A binder for this site on the glucose PTS transporter subunit EIIB faces two kinds of chemistry side by side: a helical stretch rich in carboxylates, and strands that display aromatic rings and backbone groups, with basic residues nearby. Covering such a surface strips water from polar groups, a cost that new contacts must repay.

Target sequence: MGNTNNKYKKISQEIVNVIGEDNIDSATHCATRLRLSVTDRKKIDDEKIEEIDEVKGVFYTGGQYQIILGTGIVNNVYDEMSKMYDFENVTKEKMKENKQGRFQKALDC

Starting binder, an 86-residue minibinder: SEELRQKRIEKYLAILDQWEVLKKQHKFSKKDIKKIDDRAEASKQALKDPEFDLNDVKKGIHRILRLIKRSGVVEEADALKKILDQ

Co-folded model of the target and the binder:
Amino acid sequence: MGNTNNKYKKISQEIVNVIGEDNIDSATHCATRLRLSVTDRKKIDDEKIEEIDEVKGVFYTGGQYQIILGTGIVNNVYDEMSKMYDFENVTKEKMKENKQGRFQKALDC
Amino acid sequence: SEELRQKRIEKYLAILDQWEVLKKQHKFSKKDIKKIDDRAEASKQALKDPEFDLNDVKKGIHRILRLIKRSGVVEEADALKKILDQ
Repeated sequence: MGNTNNKYKKISQEIVNVIGEDNIDSATHCATRLRLSVTDRKKIDDEKIEEIDEVKGVFYTGGQYQIILGTGIVNNVYDEMSKMYDFENVTKEKMKENKQGRFQKALDC
Repeated sequence: SEELRQKRIEKYLAILDQWEVLKKQHKFSKKDIKKIDDRAEASKQALKDPEFDLNDVKKGIHRILRLIKRSGVVEEADALKKILDQ
């Protein structure tokens, strides 16, 4: 069972390199999608993101830049991303249930 | 505005459905089939969301058509691109 953190680390780095670390305000994920709050969606080259290994597609909806990855893959990519970058305001609640003071569950797709 | 949005959705779905026809008519690699299938499905799901930006879906379909063209299916991809841009 070959599962290398180098693959997911590389995917995470490529995503952040294309979007720009300063362009990402926060990150979360659901079962299949990496969900990024970004400052300027227009700066993002969608084609370059879609060329990254394991990326199935990208969309901007609900105020989020959403990168579709596979189940399990998204968790590994998110975990590597969270280790390498310190995005301000990273909480799962900020994207849906802000300001109720309630800790929240992983987002469902 | 809502009438125009629905017409755009119908046009985009028709273009995405044409991929199934092209897939049967031409030889694509398994890698290209998987990639285009994934992106077409993602676009179809986005079209079901009334809050989704149709301009963003259009850009995604452009990228799908570019992949089809790079796979060697040039005339048909260009024809679909013209429809998409109308």

All structures and changes in binding described here come from computation, not experiment.

At the start, the binder's second helix places Lys34 and Asp38 beside target Lys56, pairs Arg39 with target Glu50, and rests Ala42 and Ala46 on target Phe59. In the following loop, Phe52 lies against target Phe59 and Thr61. The third helix pairs Asp56 with target Arg41, while its Arg63, Arg66 and Arg70 face the acidic patch of target Asp46, Glu47 and Glu50. This is the first working design, the best so far, on which each round builds and against which it is judged.

Round 1 makes the substitution D38N, and predicted affinity is lower. Binder Asp38 lies against target Lys56, whereas the asparagine variant cannot be placed on the target with confidence. The two side chains are similar in size, so the loss of negative charge beside a lysine is a plausible cause.

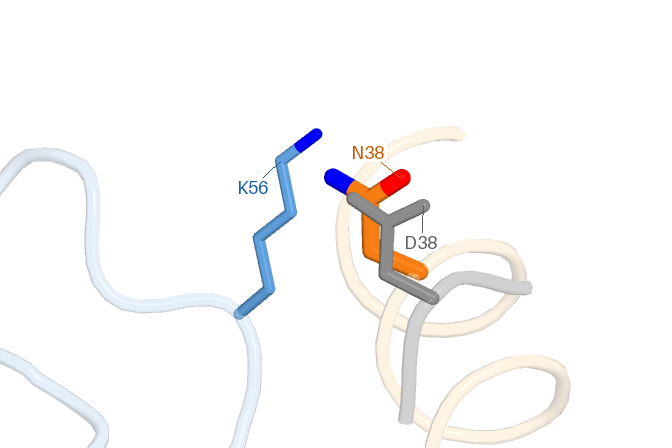
D38N beside target Lys56, with the old side chain in gray, the new one in orange and the target in blue. In every panel, a dashed line is a polar contact in that particular model; only those that persist from model to model count as bonds in the text.

In round 2, R63Y is predicted to bind much more weakly. Binder Arg63 lies across target Asp46, Glu47 and Glu50, forming salt bridges with Asp46 and Glu50. The variant has no reliable modelled arrangement, but a neutral ring is probably a poor replacement for a cation amid carboxylates.

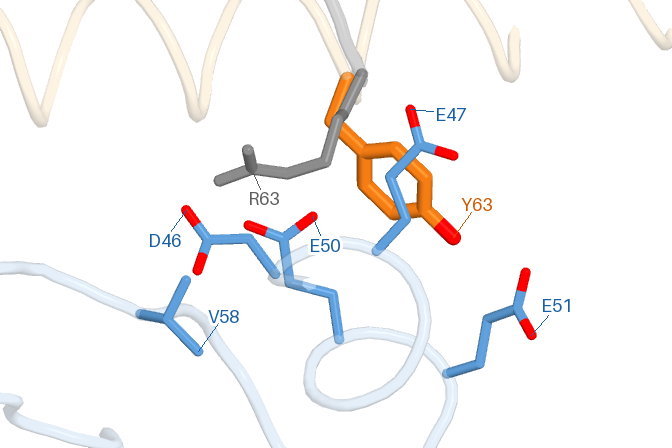
R63Y with target Asp46, Glu47, Glu50, Glu51 and Val58.

Round 3 brings F52M, and predicted affinity is much higher. In the binder's loop, methionine touches target Phe59 and Thr61 just as phenylalanine does, so the contacts alone do not explain the gain. A nonaromatic hydrophobic chain may fit this space more comfortably than a broad ring. F52M enters the working design.

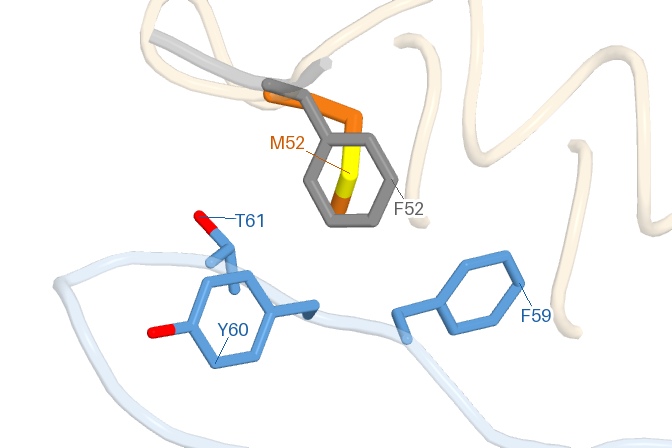
F52M with target Phe59, Tyr60 and Thr61.

With I36L, in round 4, the binder is predicted to bind more tightly. Neither side chain at this second-helix position keeps contact with the target. The neighbouring binder Lys35, however, gains hydrogen bonds to the backbone of target Ile52 and Val55, which suggests an indirect effect on how the helix sits. I36L is carried forward.

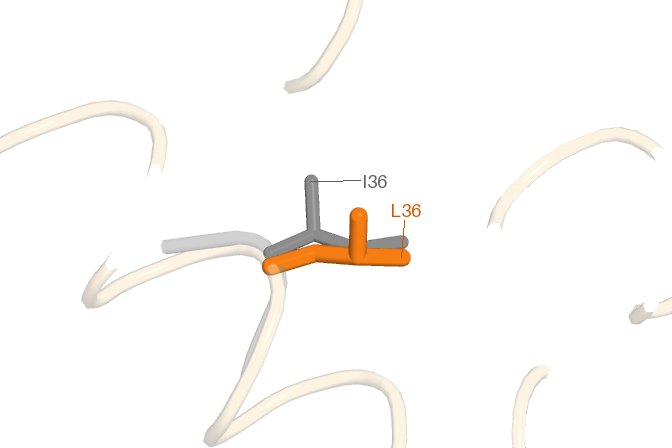
I36L, with no target residue near enough to be drawn.

Round 5 tests K35L, which gives much lower predicted affinity. Binder Lys35 hydrogen-bonds to the backbone of target Glu50, Ile52 and Val55. Leucine has no side-chain donor and makes no lasting contact, which likely explains much of the drop. Elsewhere, binder Arg70 loses its salt bridge to target Glu47, while binder Asp49 gains a hydrogen bond to target Thr61.

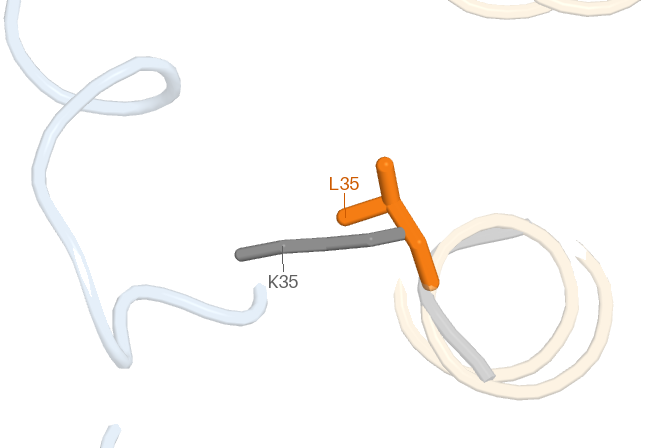
K35L, with the old binder overlaid on the new pose and no target residue close enough to show.

The round 6 variant, D56I, is predicted to bind much more weakly. Although binder Asp56 sits near the like charge of target Asp46, it forms a salt bridge with target Arg41, touches target Tyr60 and hydrogen-bonds to that residue's backbone. An isoleucine side chain can supply neither polar interaction, which may be why the variant's placement is uncertain.

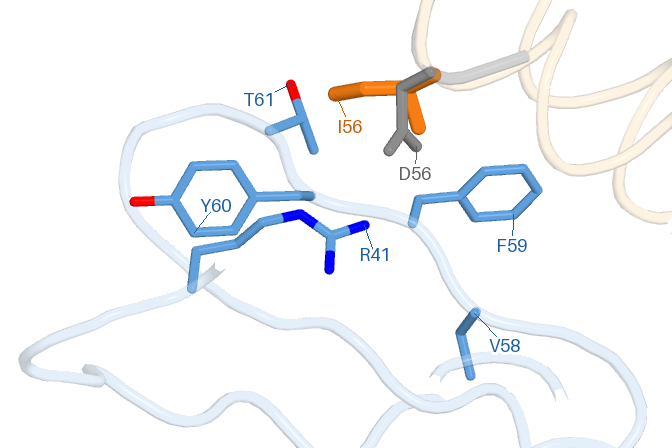
D56I overlaid on the earlier pose, with target Arg41, Val58, Phe59, Tyr60 and Thr61.

Round 7 combines D38M+R63L, and predicted affinity is much lower. In the working design, binder Asp38 now has a salt bridge to target Lys56, and binder Arg63 still bridges target Asp46 and Glu50. Both charges are removed, and no dependable complex emerges. Either loss could contribute, and their shares cannot be separated.

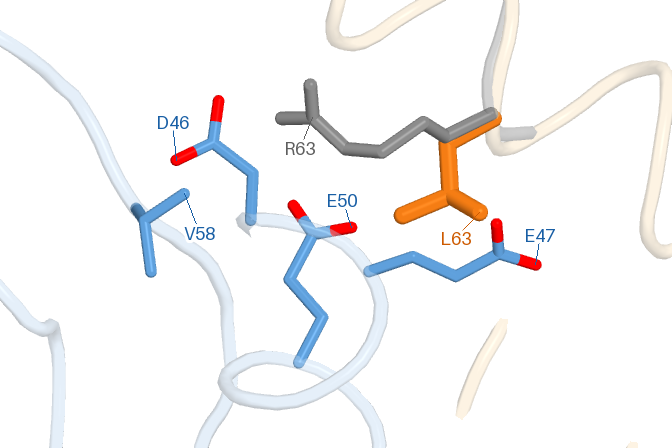
R63L overlaid on the earlier pose, with target Asp46, Glu47, Glu50 and Val58.

For R63Y+R70A, in round 8, predicted affinity is again much lower. Binder Tyr63 rests on target Glu47 and Glu50 without arginine's salt bridges, and binder Ala70 gives up those of Arg70 to target Glu47 and Glu51. Binder Lys35 also loses its backbone hydrogen bonds. New contacts from binder Arg39 to target Val55 and Lys56, and from binder Asp49 to target Thr61, do not compensate. Merely covering the acidic patch seems insufficient.

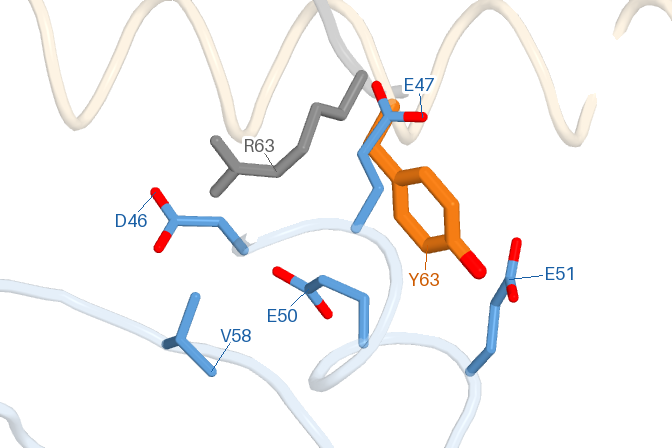
R63Y among target Asp46, Glu47, Glu50, Glu51 and Val58.

Round 9 introduces R63I+R70L, and the variant is predicted to bind much more weakly. Hydrocarbon replaces binder arginines that together pair with target Asp46, Glu47, Glu50 and Glu51. The new contacts are too uncertain to read, but the result fits a need for positive charge here. The working design still carries only F52M+I36L.

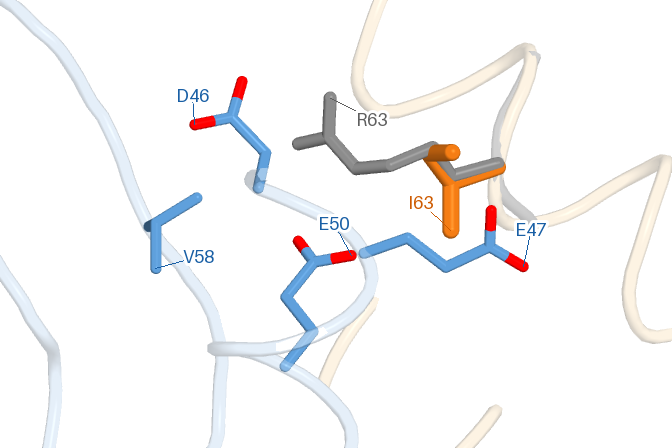
R63I overlaid on the earlier pose, with target Asp46, Glu47, Glu50 and Val58.

In round 10, D56E+G60A gives higher predicted affinity. Binder Glu56 keeps the salt bridge to target Arg41 and the contacts with target Tyr60, but its charge no longer sits close to target Asp46. Binder Ala60 adds a methyl group against target Phe59, where glycine makes no stable contact. Reduced repulsion, added packing and alanine's preference for helices could all help, and neither substitution is tested alone. Both join the working design.

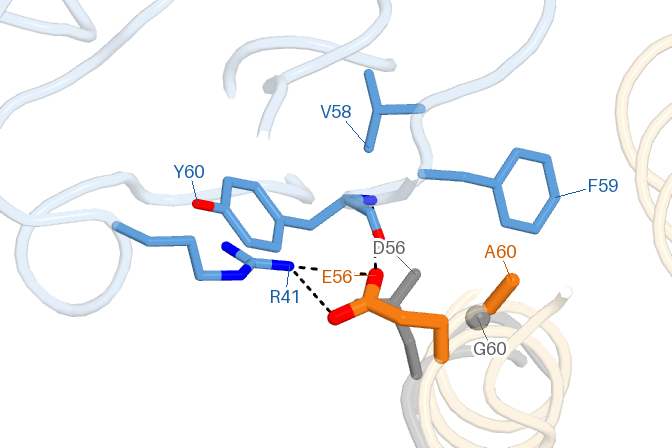
D56E+G60A with target Arg41, Val58, Phe59 and Tyr60.

Round 11, D49S, leaves predicted affinity about the same. Binder Asp49, in the loop, only grazes target Thr61, and serine has no persistent partner. There appears to be little to lose at this position, and the working design keeps aspartate.

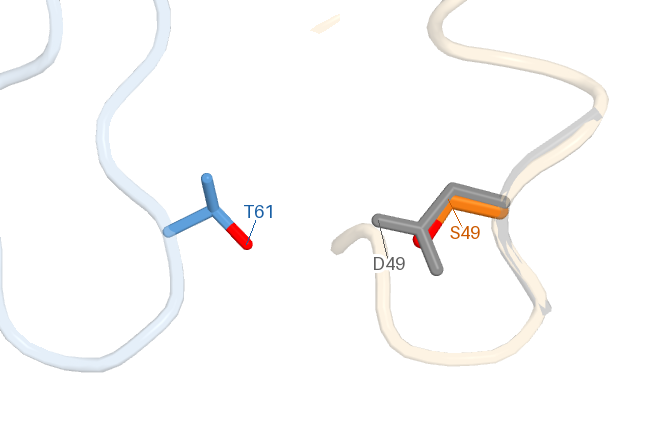
D49S near target Thr61.

M52I follows in round 12, with predicted affinity essentially unchanged. Binder Met52 lies against target Phe59 and Thr61, while isoleucine keeps only the Thr61 contact. The earlier gain at this position therefore seems not to require methionine itself, since another aliphatic chain serves about as well. Met52 stays.

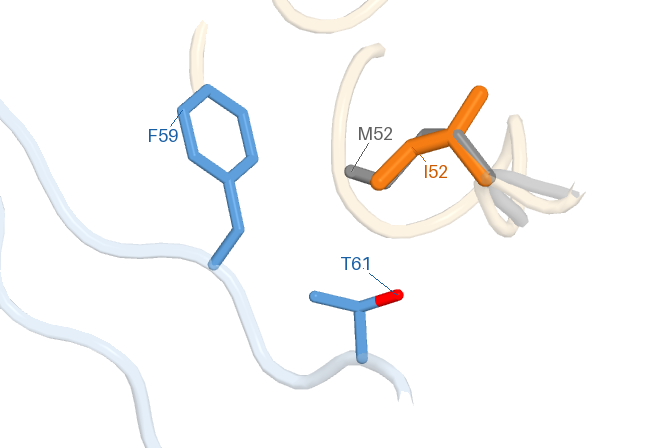
M52I with target Phe59 and Thr61.

Round 13 pairs M52Q+R66F, and the variant is predicted to bind more weakly. Binder Gln52 still touches target Phe59 and hydrogen-bonds to target Thr61, while binder Phe66 loses the salt bridge from Arg66 to target Glu47. Binder Arg39 picks up that glutamate, and binder Val57 settles against target Phe59. The cost could come from a more polar loop residue, the lost charge, or both.

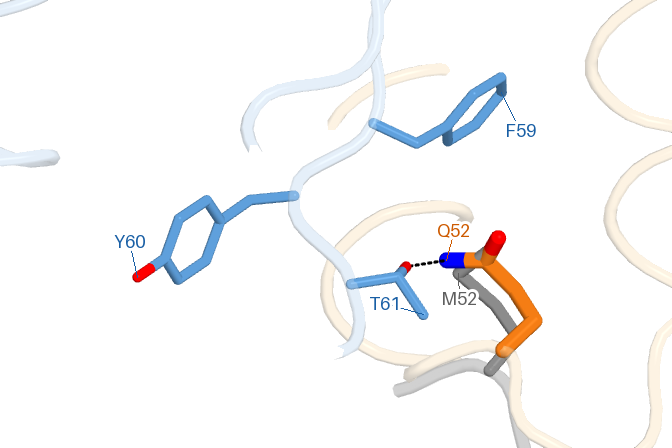
M52Q with target Phe59, Tyr60 and Thr61.

With A60M+R70K, in round 14, predicted affinity is lower. Binder Met60 touches target Phe59 as alanine does, but binder Lys70 only brushes target Glu47, where arginine bridges both Glu47 and Glu51. Binder Lys35 also loses its hold on the target backbone. Lysine's shorter reach may matter, or the bulkier methionine may shift the binder.

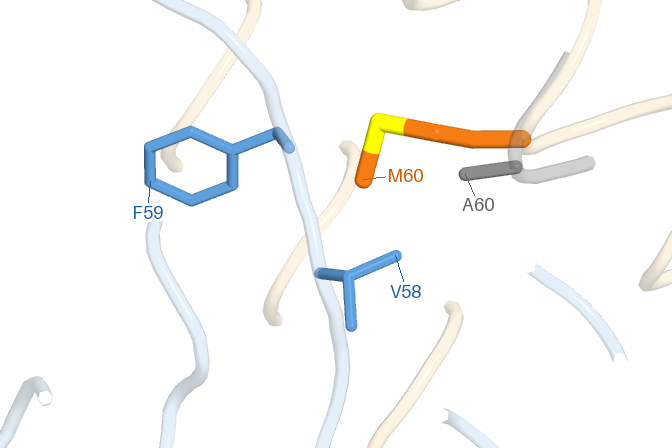
A60M with target Val58 and Phe59.

Round 15 makes D38L, which is predicted to bind more weakly. Leucine preserves the packing against target Lys56 but cannot form the salt bridge. Binder Lys34 no longer sits near that like charge, yet binder Lys35 loses its bonds to target Ile52 and Val55. Taken with D38N, this points to the carboxylate as the useful feature of binder Asp38.

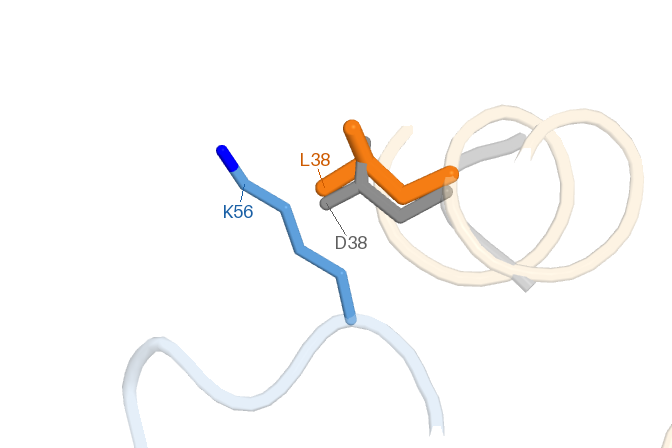
D38L beside target Lys56.

In round 16, E56M+V57I lowers predicted affinity. Binder Met56 spreads over target Val58, Phe59 and Tyr60, and binder Ile57 packs against target Phe59, which valine scarcely reaches. Gone are the salt bridge to target Arg41, the hydrogen bond to the target Tyr60 backbone, and the backbone bonds made by binder Lys35. Extra nonpolar contact apparently does not repay these losses, even with binder Asp49 now bonding to target Thr61.

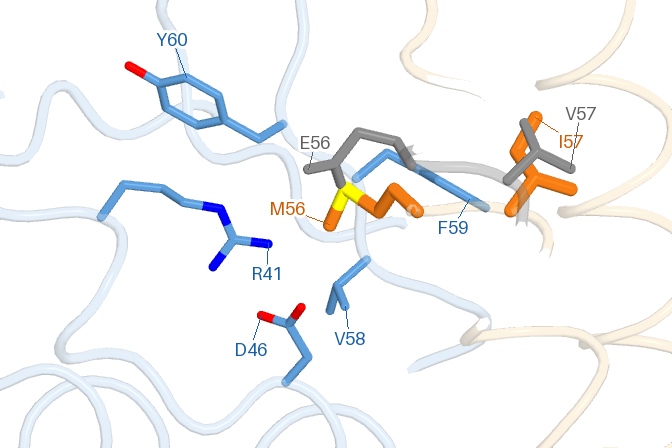
E56M+V57I with target Arg41, Asp46, Val58, Phe59 and Tyr60.

Round 17 tests D38I+A42E, and predicted affinity is much lower. Binder Ile38 touches target Lys56 without pairing with its charge. Binder Ala42 only skims target Lys56, Phe59 and Ile68, whereas Glu42 presses on Ile68 and forms a salt bridge with target Arg33. Binder Arg39 gains a bond to the target Lys56 backbone, but binder Lys35 loses those to target Glu50 and Ile52. The new salt bridge may come at the expense of the surrounding fit, though neither substitution is isolated.

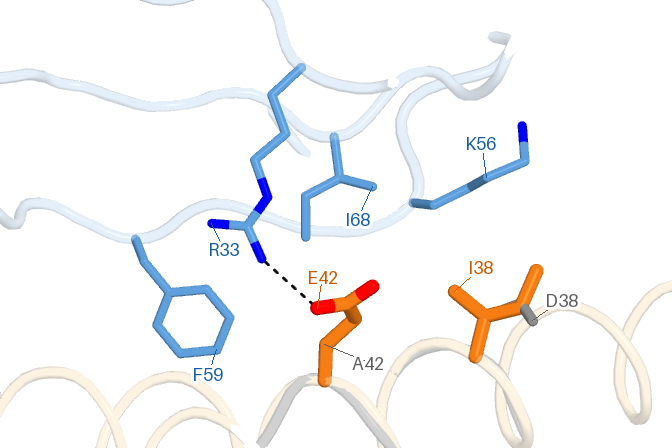
D38I+A42E, with the old binder overlaid on the new pose beside target Arg33, Lys56, Phe59 and Ile68.

The round 18 variant, R39M+V73G, is predicted to bind about as tightly as the working design. Binder Arg39 engages target Glu50 through packing, a salt bridge and a backbone hydrogen bond, while methionine makes only glancing contact with target Glu50 and Lys56. Binder position 73 has no regular target contact either way. A new hydrogen bond from binder Arg63 to the target Val58 backbone may offset the loss. Neither substitution is kept.

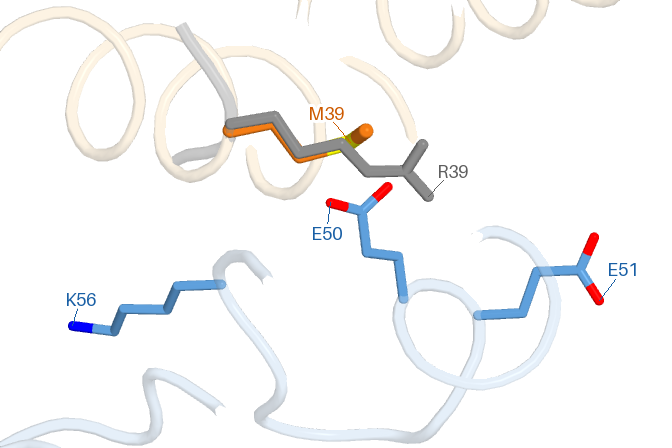
R39M with target Glu50, Glu51 and Lys56.

The best design of the series is that of round 10, which carries I36L+F52M+D56E+G60A and is predicted to bind much more tightly than the start, with a confidently modelled interface.

Its sequence: SEELRQKRIEKYLAILDQWEVLKKQHKFSKKDIKKLDDRAEASKQALKDPEMDLNEVKKAIHRILRLIKRSGVVEEADALKKILDQ

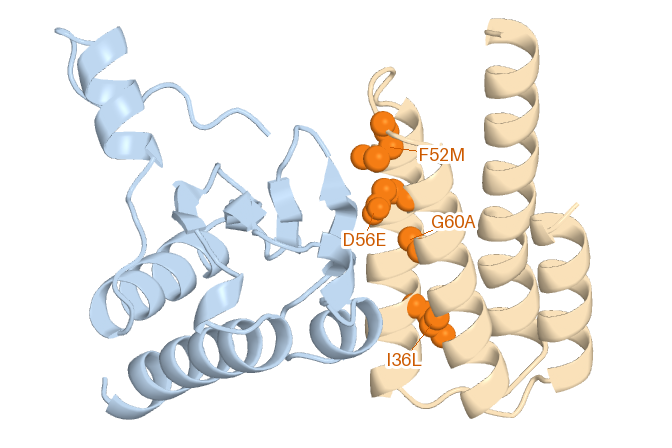
The final complex, with the target in pale blue, the binder in pale orange and the side chains of I36L+F52M+D56E+G60A as orange spheres.

The predictions favor a binder that matches this target's charges locally. Arginine at binder position 63 has the clearest support opposite the acidic patch, with Arg66 and Arg70 supported only by combined substitutions, while binder Arg39 appears replaceable. Binder position 35 wants a donor such as lysine for the target backbone, position 38 a carboxylate for target Lys56, and position 56 a carboxylate for target Arg41 and the Tyr60 backbone.

Around target Phe59, the predictions favor modest nonpolar side chains on the binder: methionine or isoleucine at 52, and alanine at 60 together with glutamate at 56. Leucine at binder position 36 seems to help indirectly. They disfavor phenylalanine at 52 and, above all, trading the charges at 35, 38, 56 or 63 for hydrophobic bulk, even where the replacement still touches the target.